# Mutating a minibinder against a DUF2019 domain-containing protein

The starting design was a 74-residue minibinder that lay with its second and third helices against a DUF2019 domain-containing protein from Bacillales. All structures and binding effects here are computed estimates that would need experimental confirmation.

Target sequence: MEINNLVENCIKSAIEFGVATYEAGESARKRNHLYDKNFKNFKTLKSLGSKGIDELEKLLEHSSDYVKYSAATHLLSVKEEKAKMVLNRLVSKPKGFGFNVDMLIIEWDQGNLREYLG

Starting binder: MPERAEEVIREFGHLVKRPAKDLSEAKKKLLDRYAARAIPYLAREAEGMSESDFKESVSSYAFVIYDFLNLFRR

Predicted complex (target, then binder):
Amino acid sequence: MEINNLVENCIKSAIEFGVATYEAGESARKRNHLYDKNFKNFKTLKSLGSKGIDELEKLLEHSSDYVKYSAATHLLSVKEEKAKMVLNRLVSKPKGFGFNVDMLIIEWDQGNLREYLG
Amino acid sequence: MPERAEEVIREFGHLVKRPAKDLSEAKKKLLDRYAARAIPYLAREAEGMSESDFKESVSSYAFVIYDFLNLFRR
Repeated sequence: MEINNLVENCIKSAIEFGVATYEAGESARKRNHLYDKNFKNFKTLKSLGSKGIDELEKLLEHSSDYVKYSAATHLLSVKEEKAKMVLNRLVSKPKGFGFNVDMLIIEWDQGNLREYLG
Repeated sequence: MPERAEEVIREFGHLVKRPAKDLSEAKKKLLDRYAARAIPYLAREAEGMSESDFKESVSSYAFVIYDFLNLFRR
């Protein structure tokens, strides 16, 4: 798969999951499915090494807060300071999204997410 | 609207704990901490939302709490 197609899939899946979860109130089963799809997409992009990390860094400047969130989440292990700068700007967002970001930062700082995101 | 927000926030705490039947004691403690952490967010939103929009928002907070609980062992 070409890297530009993978990046586009990451953008689409992040928005789809974010909208389903924080705006549309979709079922738990659908939200979990979309969560898994998005997580796999970003993990795959990250697995490409430096090229993937560079693309994740570009996504930190995307117009969608959901894309920024996913990119920053997957950059925590390799670009912690840059990722946290983006995440800290999202903690004020409403409807559970900012709370999710707050919880992510807390659990990362406690060392609880290293295996999951590392 | 403060009295109403306080009532709904108390009910949020009870609703989040009702499905906790299979949780370990460690996860029950995490649930209590996460629910307490959500309260300031819910309080701010209650001031700016209709009752029906707020109740929909509450489900997003419950989802977040259980999403994090599920990242840890059962």

Binder helix 2 ran along the target helix carrying F99, D102, M103 and E107. Binder helix 3 shared that surface and also reached target F17, T21 and R31. Each mutant was compared with its parent, the best design up to that point.

## R37Y and S57Y

The mutant with R to Y at position 37 and S to Y at position 57 was predicted to bind far worse than the parent. Binder R37 had formed a salt bridge with target D102 and lain against F99, M103 and I106, while binder S57 only grazed target K95. No reliable pose emerged, so neither tyrosine could be singled out.

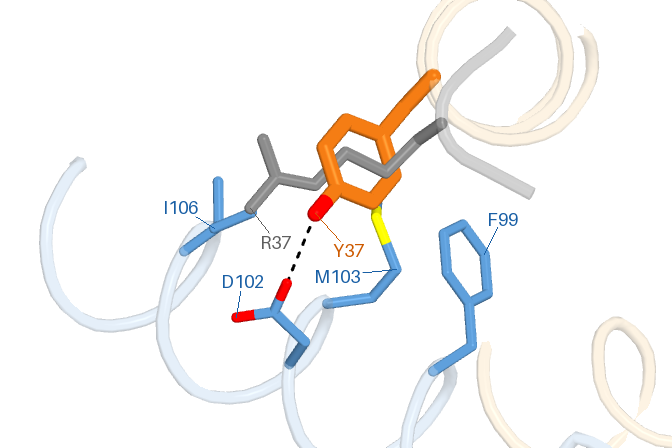
R37Y beside target F99, D102, M103 and I106, with the old side chain gray, the new one orange and target residues blue. Throughout, dashed lines are the polar contacts of just the one model drawn; the description keeps to bonds found in a majority of the models.

## S59Q and Y61K

With S to Q at position 59 and Y to K at position 61, the prediction was much weaker binding. Binder Y61 had rested on target K95, G96 and F99 and hydrogen-bonded to the G96 backbone, whereas S59 merely brushed target R31. Neither replacement held a contact, and the binder shifted. Losing the ring seemed the likelier cause, though it was not tested alone.

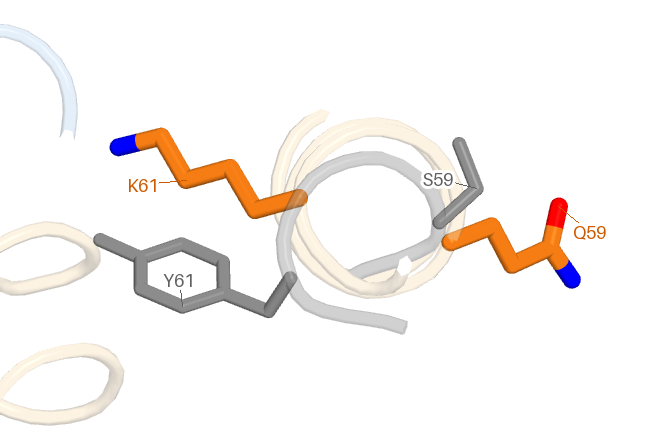
Y61K and S59Q, with the old binder laid onto the new pose and no target residue near enough to draw.

## E45W and F72H

Modelling placed E to W at position 45, with F to H at position 72, far below the parent. In helix 2, E45 had touched target P94 and hydrogen-bonded to the K95 backbone. In helix 3, F72 had leaned on target N112. The mutant's placement was too uncertain for contacts to explain the loss.

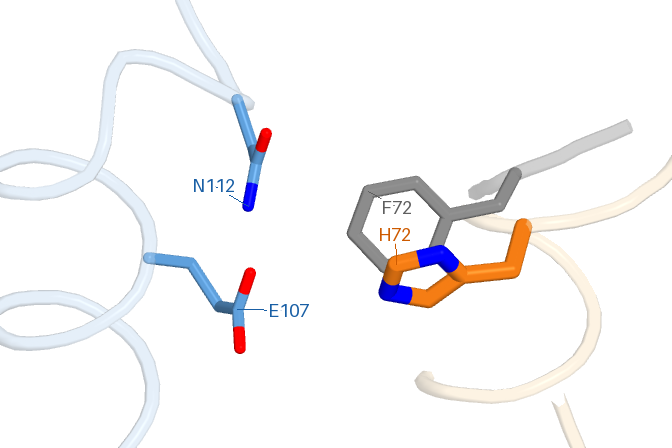
F72H near target E107 and N112, with the mutant laid onto the parent's pose.

## R37E and F63L

For R to E at position 37 and F to L at position 63, the computed verdict was weaker binding. Binder E37 put a negative charge beside target D102, replacing a salt bridge with probable repulsion. The smaller L63 kept the contact with target R31 but lost F17 and T21. Either change could have contributed.

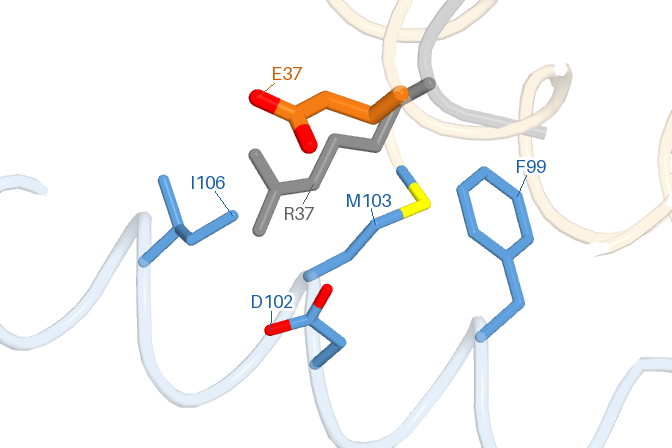
R37E beside target F99, D102, M103 and I106.

## Y41V

Once Y to V was made at position 41, the binder was expected to grip far more loosely. This helix 2 tyrosine had packed against target G98, F99 and D102, with hydrogen bonds to D102 and the backbone of V91 and G98. Valine, short and without a hydroxyl, kept no lasting contact, and the pose moved. The tyrosine appeared to be an anchor.

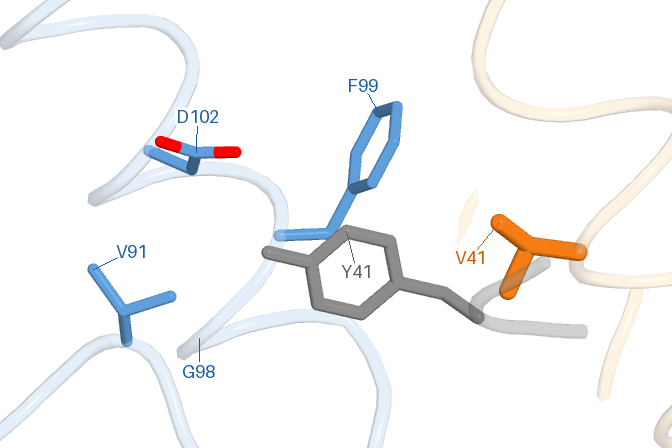
Y41V beside target V91, G98, F99 and D102.

## R37K

The mutant with R to K at position 37 was predicted to bind about as well as the parent and was not carried forward. Lysine kept the positive charge and the contact with target I106, but lost F99, M103 and the D102 salt bridge. That bridge therefore seemed dispensable, at least with a long cationic side chain in place.

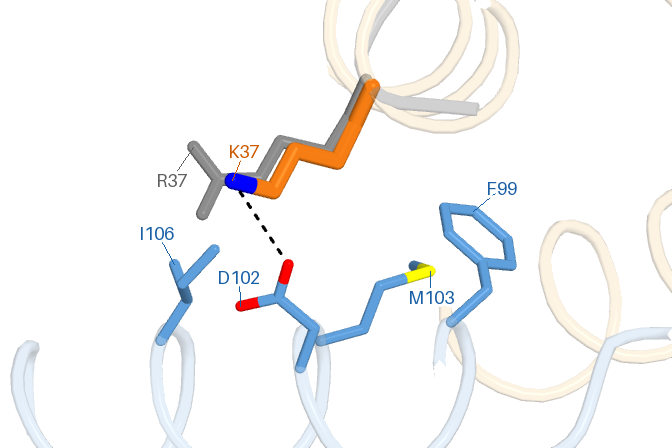
R37K beside target F99, D102, M103 and I106.

## E45M and L71A

With E to M at position 45 and L to A at position 71, the outlook was far poorer binding. Methionine could not offer the carboxylate that binder E45 had near the target K95 backbone, and alanine removed most of the helix 3 side chain that had met target Y116. No dependable pose was found, leaving the cause unresolved.

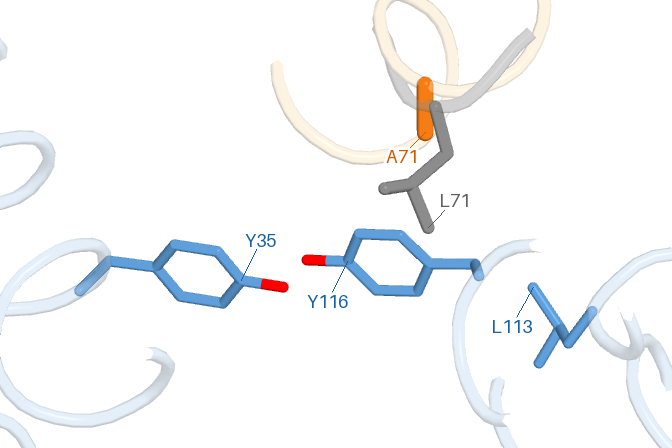
L71A near target Y35, L113 and Y116, with the mutant laid onto the parent's pose.

## Y34R

Y to R at position 34 fell below the parent in predicted binding. The helix 2 tyrosine had packed against target M103 and E107 and hydrogen-bonded to E107. Arginine kept M103 and formed a salt bridge with E107, but no longer packed against it, and binder R37 lost touch with M103. The charge pair apparently did not make up for the ring's fit.

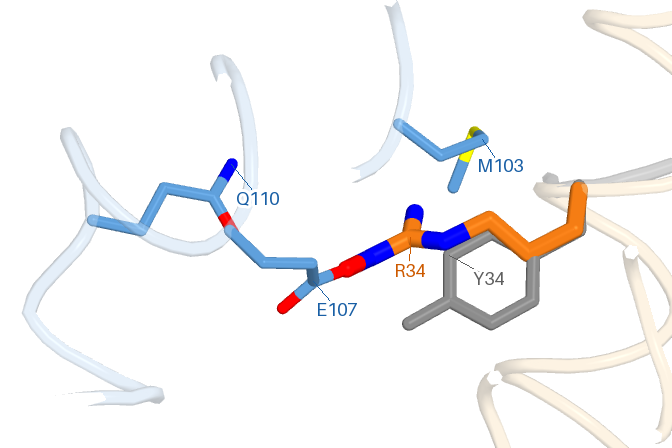
Y34R beside target M103, E107 and Q110.

## M49W and F72R

For M to W at position 49 and F to R at position 72, the computed verdict was improved binding, and this mutant became the parent. Binder R72 kept the contact with target N112 and added a salt bridge to E107. In the binder's loop, W49 lost methionine's contact with target K95, which now paired with binder D53. The new charge pairs may have helped, but neither mutation was isolated.

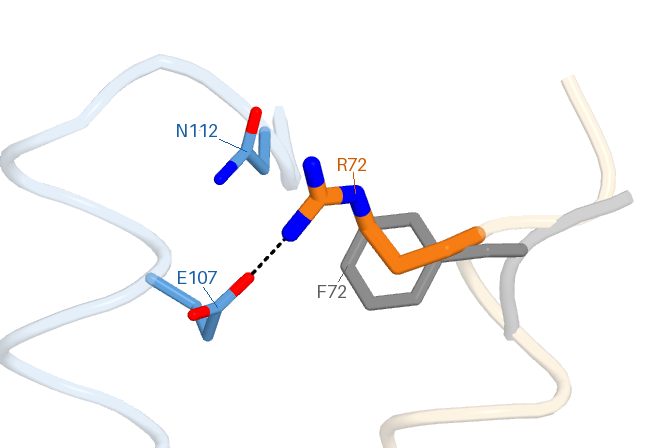
F72R beside target E107 and N112.

## A38V and R74A

With A to V at position 38 and R to A at position 74, the binder was expected to hold the target far less tightly. Binder A38 had sat against target F99, while the terminal R74 had no stable contact. A branched valine might have crowded F99, but without a trustworthy pose this remained a guess.

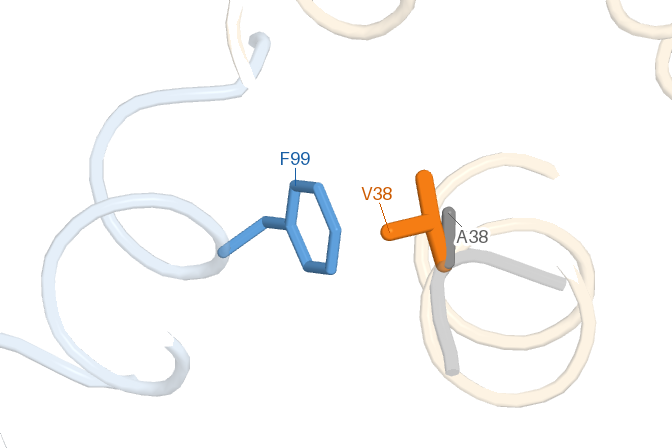
A38V near target F99, with the mutant laid onto the parent's pose.

## F63D

The mutant with F to D at position 63 was predicted to bind far worse. The helix 3 ring had covered target F17, T21 and R31, and without it no convincing pose emerged. A short, charged side chain was probably a poor match for the nonpolar surface of these residues.

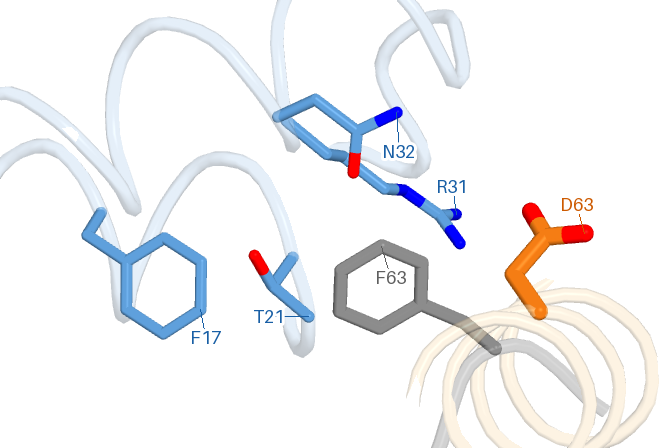
F63D near target F17, T21, R31 and N32, with the mutant laid onto the parent's pose.

## L71R

With L to R at position 71, the prediction was tighter binding, and the mutation was carried forward. Leucine had touched target Y116. Arginine instead reached another target helix, hydrogen-bonding to N32, lying against Y35 and forming a salt bridge with D36. Its length and charge seemed well suited to this polar patch.

Nearby, binder F68 gained target L113, and binder R72 exchanged target E107 and N112 for hydrogen bonds to Y35 and Y69.

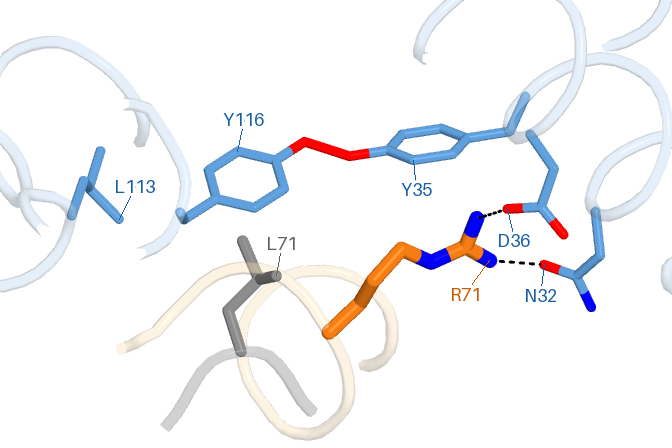
L71R among target N32, Y35, D36, L113 and Y116.

## F63D revisited

Modelling placed F to D at position 63 far below the new parent. This time the aspartate formed a salt bridge with target R31, but the ring's packing was gone, as was the hydrogen bond from binder S60 to target T21. Covering this patch appeared to matter more than pairing with its charge.

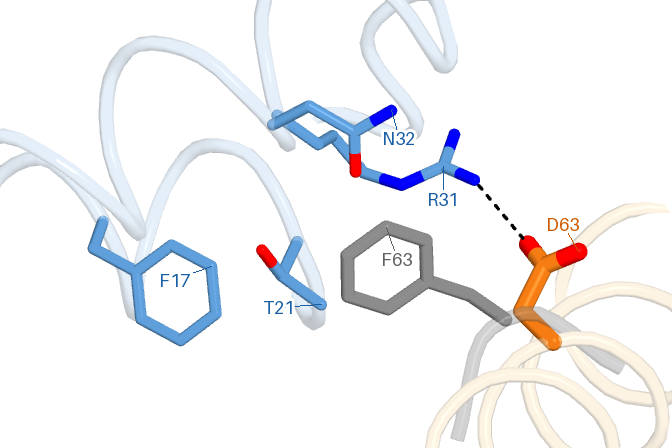
F63D beside target F17, T21, R31 and N32.

## S60E and R73N

For S to E at position 60 and R to N at position 73, the computed verdict was poorer binding. Binder E60 traded serine's hydrogen bond to the target T21 backbone for one to G96 and a contact with Y22. In the binder's tail, R73 had salt-bridged to target E107 and bonded to N112, but N73 made only a hydrogen bond to E107. Binder Y41 and Y61 also each lost a bond to the target backbone, so the cost may have been spread out.

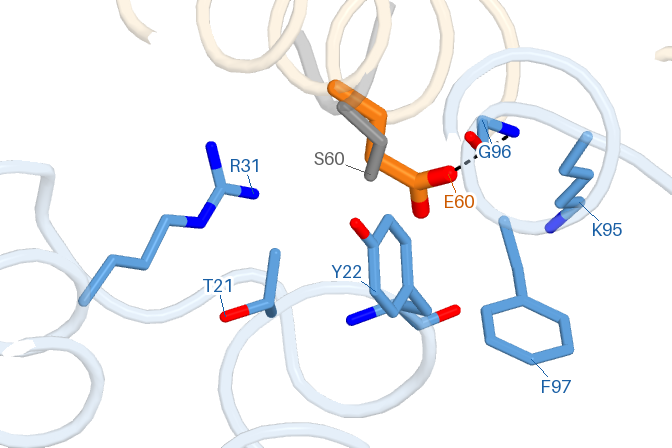
S60E among target T21, Y22, R31, K95, G96 and F97.

## D67N and F68M

Once D to N at position 67 and F to M at position 68 were made, the expected grip was far looser. In helix 3, D67 had touched target Y35, and F68 had nestled among target M103, L104, E107 and L113. Flexible methionine may have filled that space less well, but no pose was certain enough to separate the two mutations.

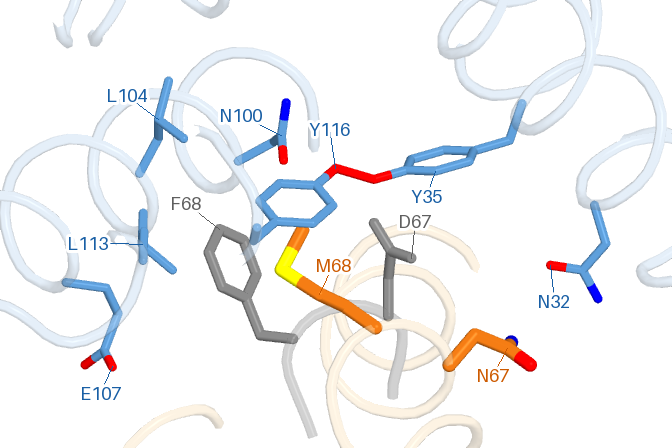
F68M and D67N near target N32, Y35, N100, L104, E107, L113 and Y116, with the mutant laid onto the parent's pose.

## S60Q and R71W

The mutant with S to Q at position 60 and R to W at position 71 was predicted to bind far worse. Binder Q60 kept the bond to the target T21 backbone and added Y22. Binder W71 lay against target N112 and L113, giving up N32, Y35 and D36, while binder F63 lost target F17. Losing the arginine's network was a plausible cause, though glutamine could have contributed.

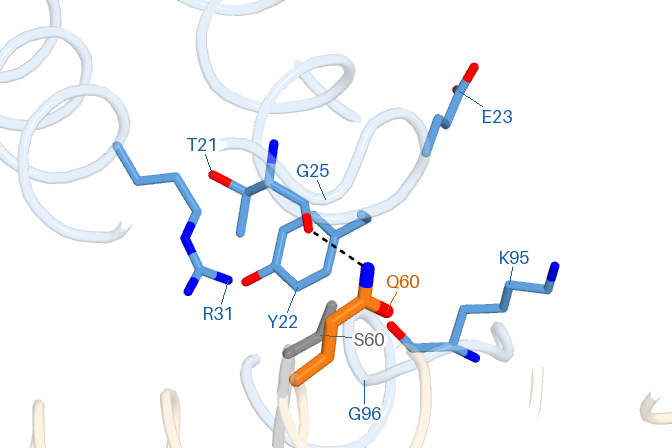
S60Q among target T21, Y22, E23, G25, R31, K95 and G96.

## What the predictions favored

The best design carried M49W, F72R and L71R. It had a confidently modelled interface and was predicted to bind far better than the start.

Final binder: MPERAEEVIREFGHLVKRPAKDLSEAKKKLLDRYAARAIPYLAREAEGWSESDFKESVSSYAFVIYDFLNRRRR

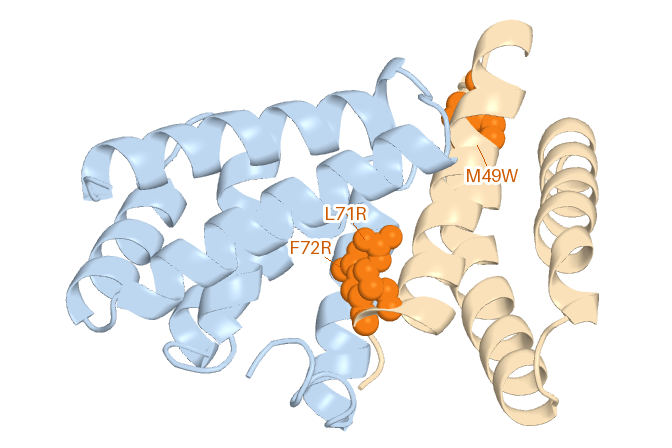
The final complex, with the target pale blue, the binder pale orange and side chains that differ from the start as orange spheres.

The predictions favored an aromatic core in the binder. Single mutations supported Y41 beside target G98, F99 and D102, F63 over target F17, T21 and R31, and Y34 against target M103 and E107. Paired mutations gave weaker support for Y61 and a small A38 near target F99, F68 near target L104, and E45 and S60 as partners for the target backbone.

At the end of the binder they favored long, positive side chains, most clearly R71 facing target N32, Y35 and D36. R72 and R73 also made polar contacts, but neither was tested alone. Position 37, beside target D102, accepted arginine or lysine.

The changes to avoid were shortening Y41, trading the ring at 34 or 63 for a charge, even one that formed a salt bridge, and probably placing an acid next to target D102.